# Designing a minibinder against NUDT15

The target is the nucleotide triphosphate diphosphatase NUDT15 from Xenophilus.

Target sequence: MNVNSASSVPLETVLGVGVAIRRDGRYLFGLRRSALGRGTWGFPGGHLEPGEDPFACAARELLEETGLHLSNARAEGWFSHVDSGRRYLTLYVCGDAGGDAQLREPSKCAGWQWLLQDECPGPLFAPTAGYFASASSASRQAPG

Starting binder: MSRIQISLDQLRSFSDALIRALVRRKGLEDDEEVRRRIREFERMLEDALRDPDATDEDIGRLVDALERLVEAIRRAAQ

Predicted complex (target, then binder):
Amino acid sequence: MNVNSASSVPLETVLGVGVAIRRDGRYLFGLRRSALGRGTWGFPGGHLEPGEDPFACAARELLEETGLHLSNARAEGWFSHVDSGRRYLTLYVCGDAGGDAQLREPSKCAGWQWLLQDECPGPLFAPTAGYFASASSASRQAPG
Amino acid sequence: MSRIQISLDQLRSFSDALIRALVRRKGLEDDEEVRRRIREFERMLEDALRDPDATDEDIGRLVDALERLVEAIRRAAQ
């Protein structure tokens, strides 16, 4: 009996972004219709496509889902989780966008709303909740 | 029987953005131990990028190393 084959096989990794757009203290939240996290509130976002860096991904996903154009983008944290045998790494990209969000993918989202973090009418999508845990800590400590 | 579907170039751009954001947010740009750990990870990634025989298992090991690096940076800030 051989016990030396104990190395774990790496899970498939999916790289993605969550786009944290702030306007007057509010964030853009959508009520998810997608199977993953259905009925929870989350940021616009998605997975990196081949050849795409995370800032390009954030701009593309925001435009595709809402019609908004991302500016002043910067990375602001991350979330790692395992779901259905895959490892998901989500980078939070924050920035600015002017104008009104459009509902461009109604099969994936029930609508976009500008809400304070504590105004969300229901539970946050886990990666989005992770953003606020990390962002709140950084804001409170204002490291240099 | 590949378990990894991302490219090394995607991992490089993602990890660079993540590491820079974390270090800046935690004020650890000049922390020597954190800088040493970052250089170790970057060396591993560069070696894999130069290796024509790099496999999905190599990518998986790099993702594991990235998560350990992120955890080390998080701890150093406490």

All structures and binding outcomes here were predicted by computation, and none was measured in an assay.

## Helix 1 and the loop after it

The first step was F14Y. The binder's Phe14, in helix 1, lay against the target's strand residues Leu15, Leu89, Thr90 and Leu91. Predicted affinity was lower, and the starting design remained the running best. The tyrosine reached the target's Leu48 and Pro54 and hydrogen bonded to the backbone of its Gly16, Leu89, Thr90 and Leu91. Those bonds may not have repaid the cost of taking a hydroxyl out of water and into a largely greasy site.

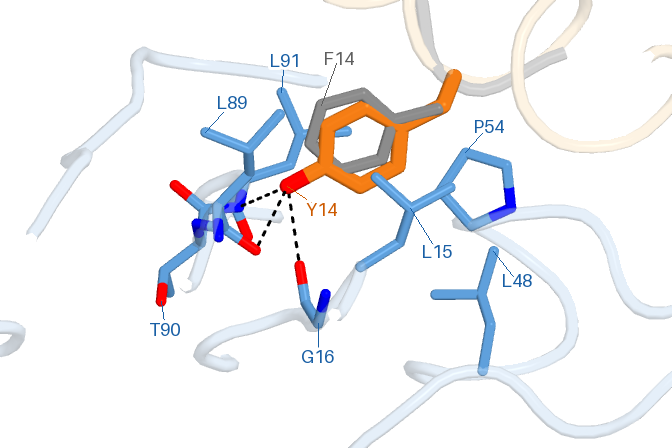
F14Y, with the old side chain in gray, the new one in orange and target residues, including Leu15, Gly16, Leu89 and Leu91, in blue. Here and below, any dashes link polar atoms that lie close in one sampled model; the description keeps to bonds found in a majority of the models.

Step 2, G27I, changed a binder loop glycine that had no lasting contact with the target. The variant was predicted to bind worse and was dropped. Isoleucine made no lasting contact either, while the binder's nearby Arg25 lost its hydrogen bond to the backbone of the target's Glu76. Any effect was probably indirect.

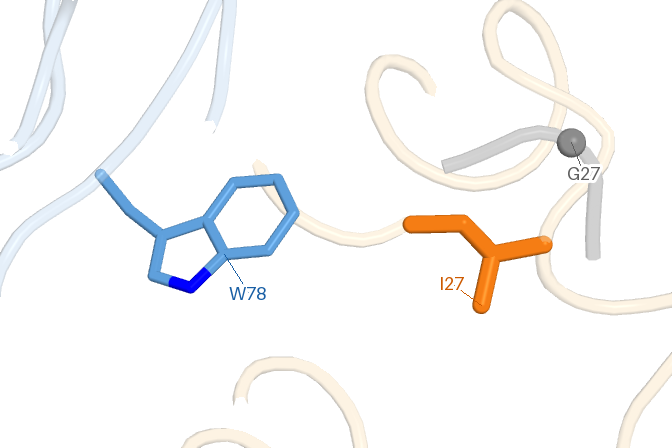
G27I and the target's Trp78, with the old binder overlaid on the new pose.

Step 3 put phenylalanine at the same position, G27F. This was predicted to be neutral, leaving the running best unchanged. The ring found no steady partner, and the binder's Arg25 lost a different backbone bond, to the target's Ser134. Bulk alone therefore seems not to be a problem here. Isoleucine's branch near the backbone might suit the loop less well, but the contacts don't settle the difference.

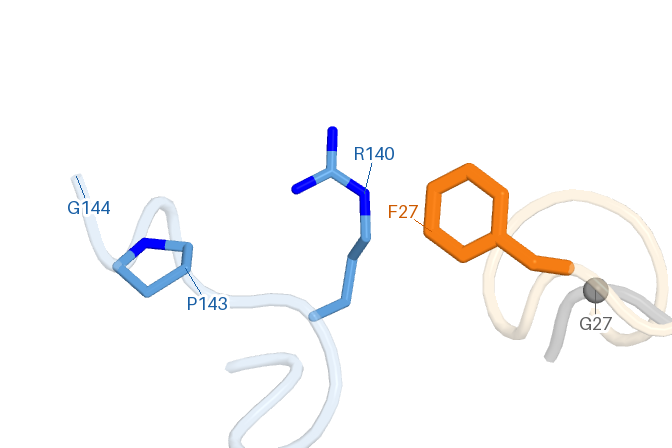
G27F with the target's Arg140, Pro143 and Gly144.

In step 4, A17G removed the helix 1 methyl group that rested on the target's Phe55. The swap was predicted to impair binding and was not kept. Glycine only grazed the target's Ala75 and Leu91, and the binder's Arg25 again lost its bond to the target's Ser134. Giving up a small hydrophobic contact and making the helix more flexible probably both had a cost.

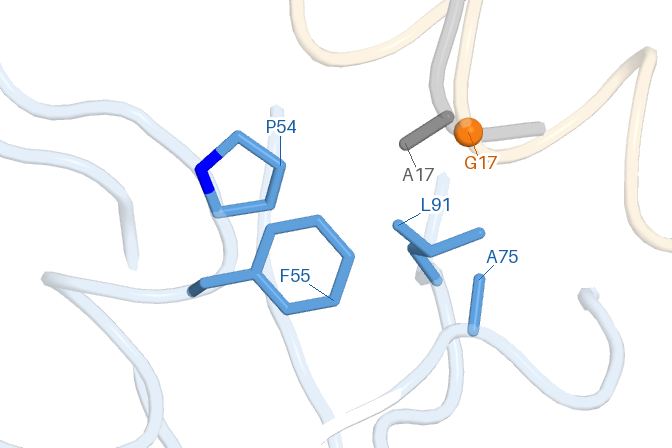
A17G among the target's Pro54, Phe55, Ala75 and Leu91.

## Helix 3 and the target's N-terminal stretch

Step 5 was D56E, in helix 3, where the binder's Asp56 had no regular contact with the target. Predicted affinity was much higher, and this became the running best. Glu56 lay along the target's Pro10, Leu11 and Glu12 and hydrogen bonded to Thr13, including its backbone.

The pose shifted too. The binder's Ile6 moved from the target's Thr13 and Leu15 to Pro50, the binder's Gln10 engaged the target's Leu48, and the binder's Arg25 let go of the target's Glu76. Aspartate and glutamate carry the same charge, so the likely advantage was reach, with one extra methylene bringing a new stretch of target into range.

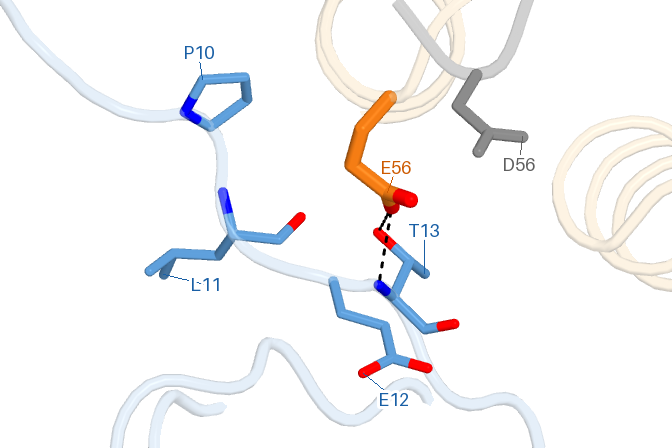
D56E beside the target's Pro10, Leu11, Glu12 and Thr13.

Step 6 paired F14W with E56Q. The binder's Phe14 sat in its hydrophobic site, which now included the target's Trp78, and Glu56 held the target's Pro10 to Thr13. Together the swaps were predicted to be harmless but no help, so neither was kept. Trp14 retained the old contacts, added the target's Leu48 and bonded to the backbone of its Gly16, while Gln56 touched only the target's Pro10. The binder's Asp64 and Glu67 formed salt bridges with the target's Arg87. Gains may have offset losses, but the pair can't be separated.

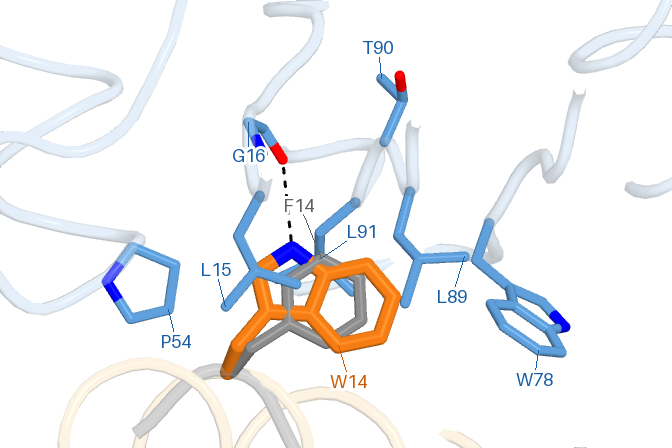
F14W with the target's Leu15, Gly16, Trp78, Leu89 and Leu91.

## Along the paired helices

Step 7, S13A, replaced a helix 1 serine that leaned on the target's Asp53. Predicted affinity was about the same, and the serine stayed. Alanine kept that contact and also touched the target's Pro54, suggesting that the hydroxyl contributed little.

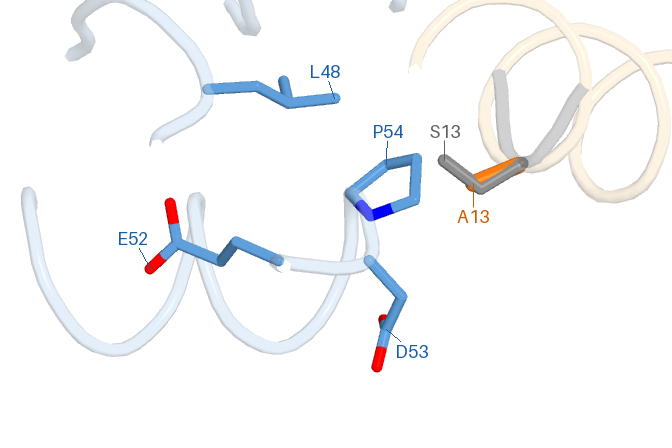
S13A near the target's Leu48, Glu52, Asp53 and Pro54.

Step 8 was E67G. In the running best, the binder's Glu67 lay against the target's Trp78 from helix 3. The variant was predicted to bind much worse and was set aside. Glycine scarcely reached the ring, and contacts loosened far away: the binder's Gln10, Ser13 and Glu56 lost interactions with the target's Leu48, Asp53 and Leu11, respectively. The binder's Arg25 did gain a salt bridge to the target's Glu76. Uncovering the tryptophan and weakening the helix may have unsettled the wider fit.

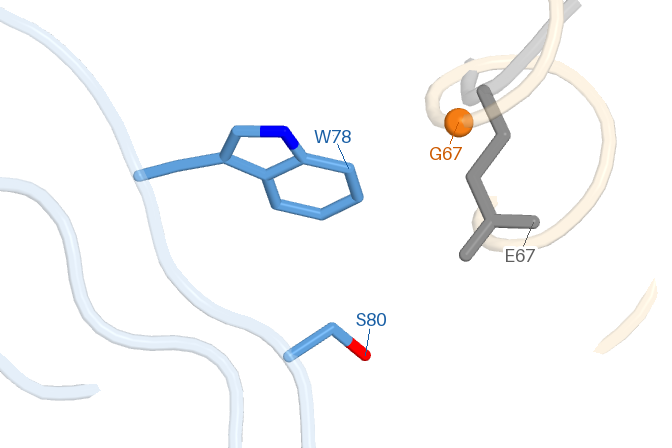
E67G with the target's Trp78 and Ser80.

Step 9 combined L18I and L66T. The binder's Leu18, in helix 1, touched the target's Gly77, Trp78 and Leu91, and its Leu66, in helix 3, also met Trp78. The pair was predicted to be strongly deleterious and was discarded. Ile18 lost the tryptophan, though Thr66 still touched it, and the binder's Gln10, Leu11 and Ser13 each lost a contact. Both new residues branch close to the backbone and suit helices less well than leucine, and threonine is also smaller and polar. Either swap, or both, could have been responsible.

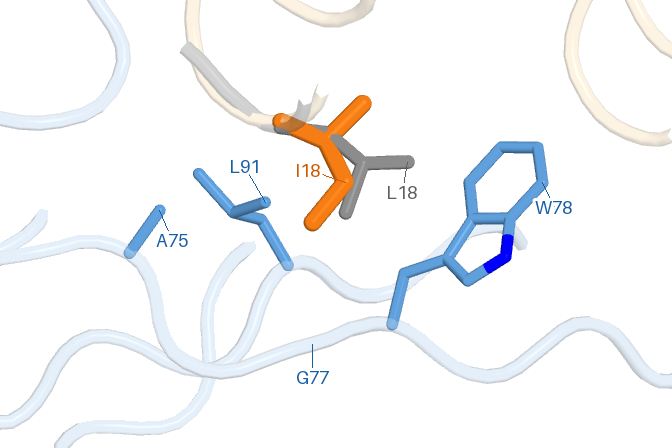
L18I with the target's Ala75, Gly77, Trp78 and Leu91.

Step 10 brought A17W and V63L. The binder's Ala17 rested on the target's Phe55, and its Val63, in helix 3, on the target's Arg87 and Leu89. Predicted affinity fell sharply, so the running best stood. Trp17 spread over the target's Pro54, Phe55, Ala75 and Leu91, while Leu63 left its old partners for the target's Thr13. The pose shifted, and the binder's Gln10 lost its bond to the target's Leu48. Extra bulk plausibly pushed the helices out of place, though neither swap was tested alone.

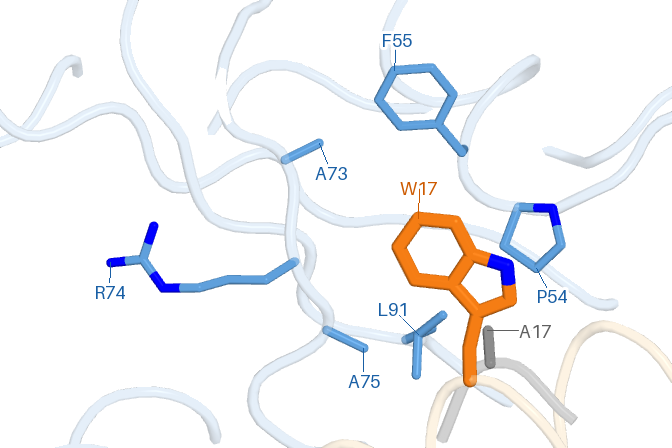
A17W with the target's Pro54, Phe55, Ala75 and Leu91.

Step 11 joined S7T with E67H. The binder's Ser7, in helix 1, only brushed the target's Thr13 and Leu15, while its Glu67 lay against the target's Trp78. The combination was predicted to improve binding, and both swaps entered the running best. Thr7 remained a glancing contact, and His67 stayed on the tryptophan. A histidine ring may suit that aromatic face better than a carboxylate does, but the unchanged contacts neither explain the gain nor show which swap produced it.

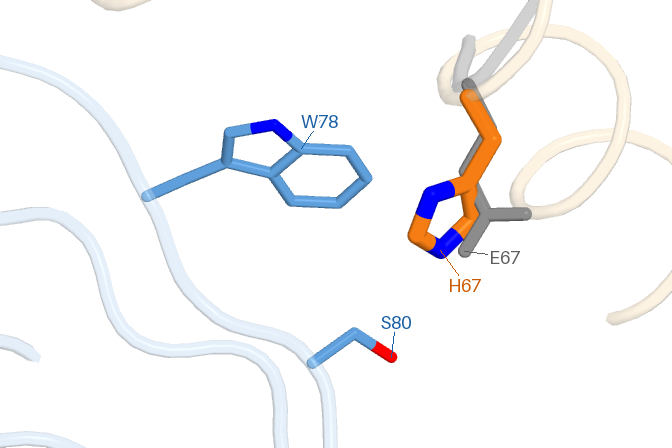
E67H with the target's Trp78 and Ser80.

Step 12 tried A21S with E56Q. The binder's Ala21, in helix 1, touched the target's Ala75, and its Glu56 still held the target's Pro10 to Thr13. The design was predicted to bind about as well as the running best and did not replace it. Ser21 kept its contact and added a hydrogen bond to the backbone of the target's Ala75. Gln56 touched the target's Leu11 and Glu12 but made no bonds to Thr13. Glutamine had now been tolerated in two different pairs, hinting that length matters more than charge at position 56, although the partner swaps could have compensated.

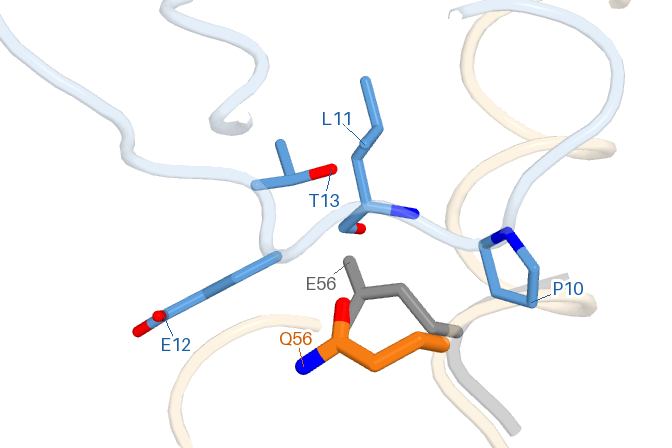
E56Q beside the target's Pro10, Leu11, Glu12 and Thr13.

## The N-terminal part of helix 1

Step 13 was Q10K. The binder's Gln10 touched the target's Leu48 and hydrogen bonded to the backbone of that residue and of Glu49. The swap was predicted to be neutral and was not adopted. Lysine kept the bond to the target's Leu48 and lay along its Leu15, Leu48, Glu49 and Pro50, while the binder's Arg3 lost a salt bridge to the target's Glu12. Broader packing may have balanced the lost polar contacts.

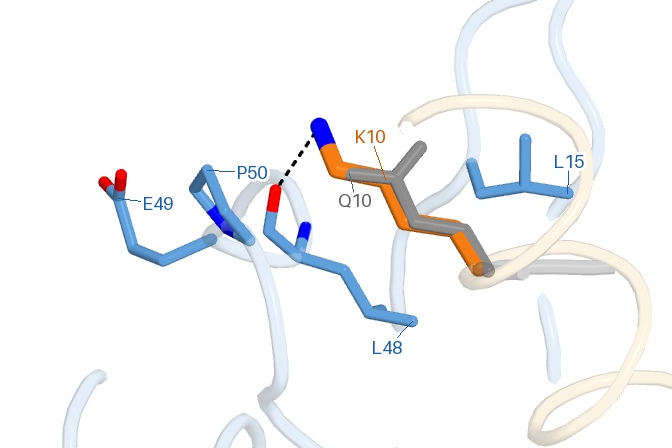
Q10K with the target's Leu15, Leu48, Glu49 and Pro50.

In step 14, L11I changed a binder leucine that contacted the target's Leu15. Predicted affinity hardly moved, and leucine was retained. Isoleucine made the same contact, so either hydrophobic shape seemed to serve.

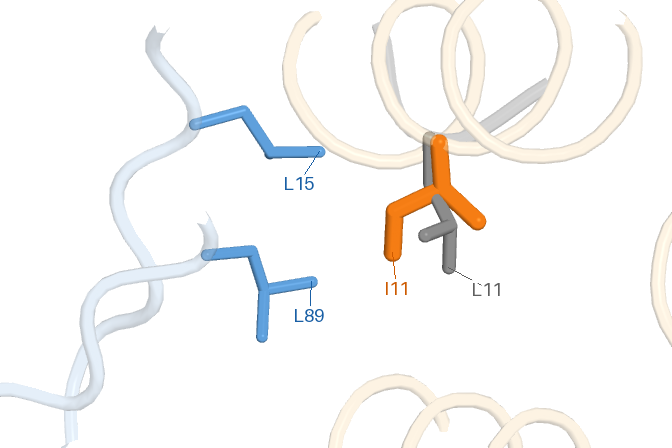
L11I with the target's Leu15 and Leu89.

Step 15, Q10I, returned to the binder glutamine that bonded to the backbone of the target's Leu48 and Glu49. This was predicted to be harmless, without any gain, and the running best held. Isoleucine, whose side chain cannot hydrogen bond, nestled against the target's Leu15, Leu48, Glu49 and Pro50, while the binder's Ser13 lost touch with the target's Asp53. As with lysine, packing appeared able to stand in for hydrogen bonding.

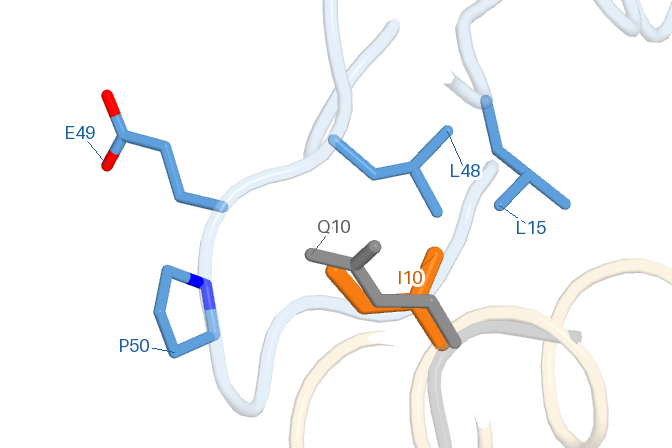
Q10I with the target's Leu15, Leu48, Glu49 and Pro50.

Step 16 was T7I, where the binder's Thr7 just skimmed the target's Thr13 and Leu15. Predicted affinity was essentially unchanged, and threonine stayed. Isoleucine made firmer contact with the target's Thr13, but this marginal spot apparently offered little to gain.

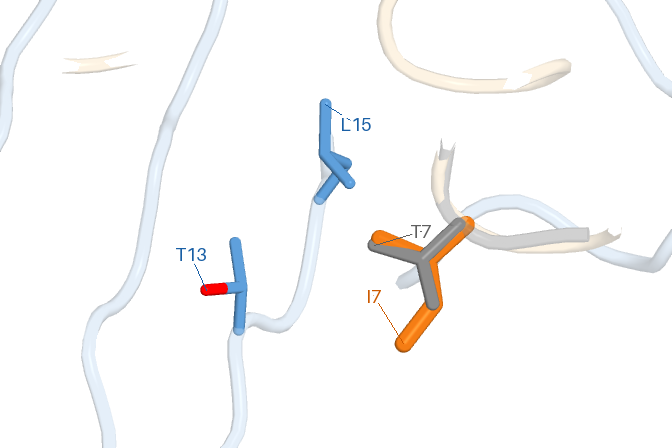
T7I with the target's Thr13 and Leu15.

## What this target wants from a binder

The best design overall came from step 11 and carried S7T, D56E and E67H. Its interface was confidently modelled, and it was predicted to bind much better than the start.

Final binder: MSRIQITLDQLRSFSDALIRALVRRKGLEDDEEVRRRIREFERMLEDALRDPDATEEDIGRLVDALHRLVEAIRRAAQ

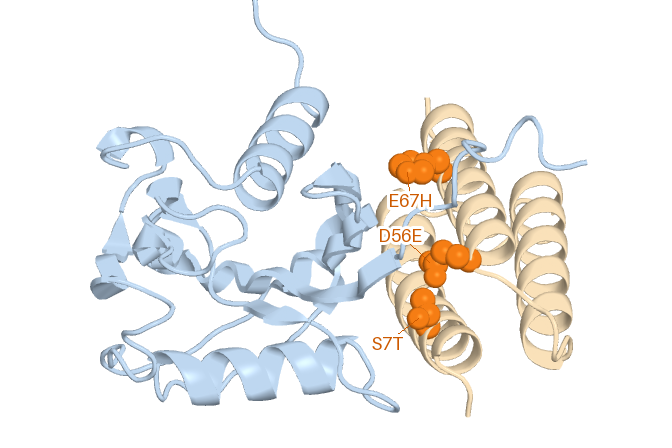
The final complex, with the target in pale blue, the binder in pale orange and side chains that differ from the start as orange spheres.

The predictions favor a hydrophobic center. The binder's Phe14 and Leu18 cover the target's strands around Leu15, Trp78 and Leu91, while its Leu66, His67 and Val70 gather on Trp78. Binder position 67 appears to need a side chain that covers that ring, and histidine, alongside Thr7, did best. Alanine suits binder position 17, against the target's Phe55, and valine fits position 63, against the target's Arg87 and Leu89.

At the edge, the predictions favor a side chain at binder position 56 long enough to reach the target's Pro10 to Thr13. Glutamate there gave the largest predicted gain from a single swap. Binder positions 7, 10, 11 and 13 accepted alternatives with little predicted change.

The predictions argue against glycine at binder positions 17 and 67, tyrosine at 14, isoleucine at 27, and the pairs L18I with L66T and A17W with V63L. Extra contacts or hydrogen bonds often brought no predicted benefit, so a swap is best judged by how the whole interface settles around it.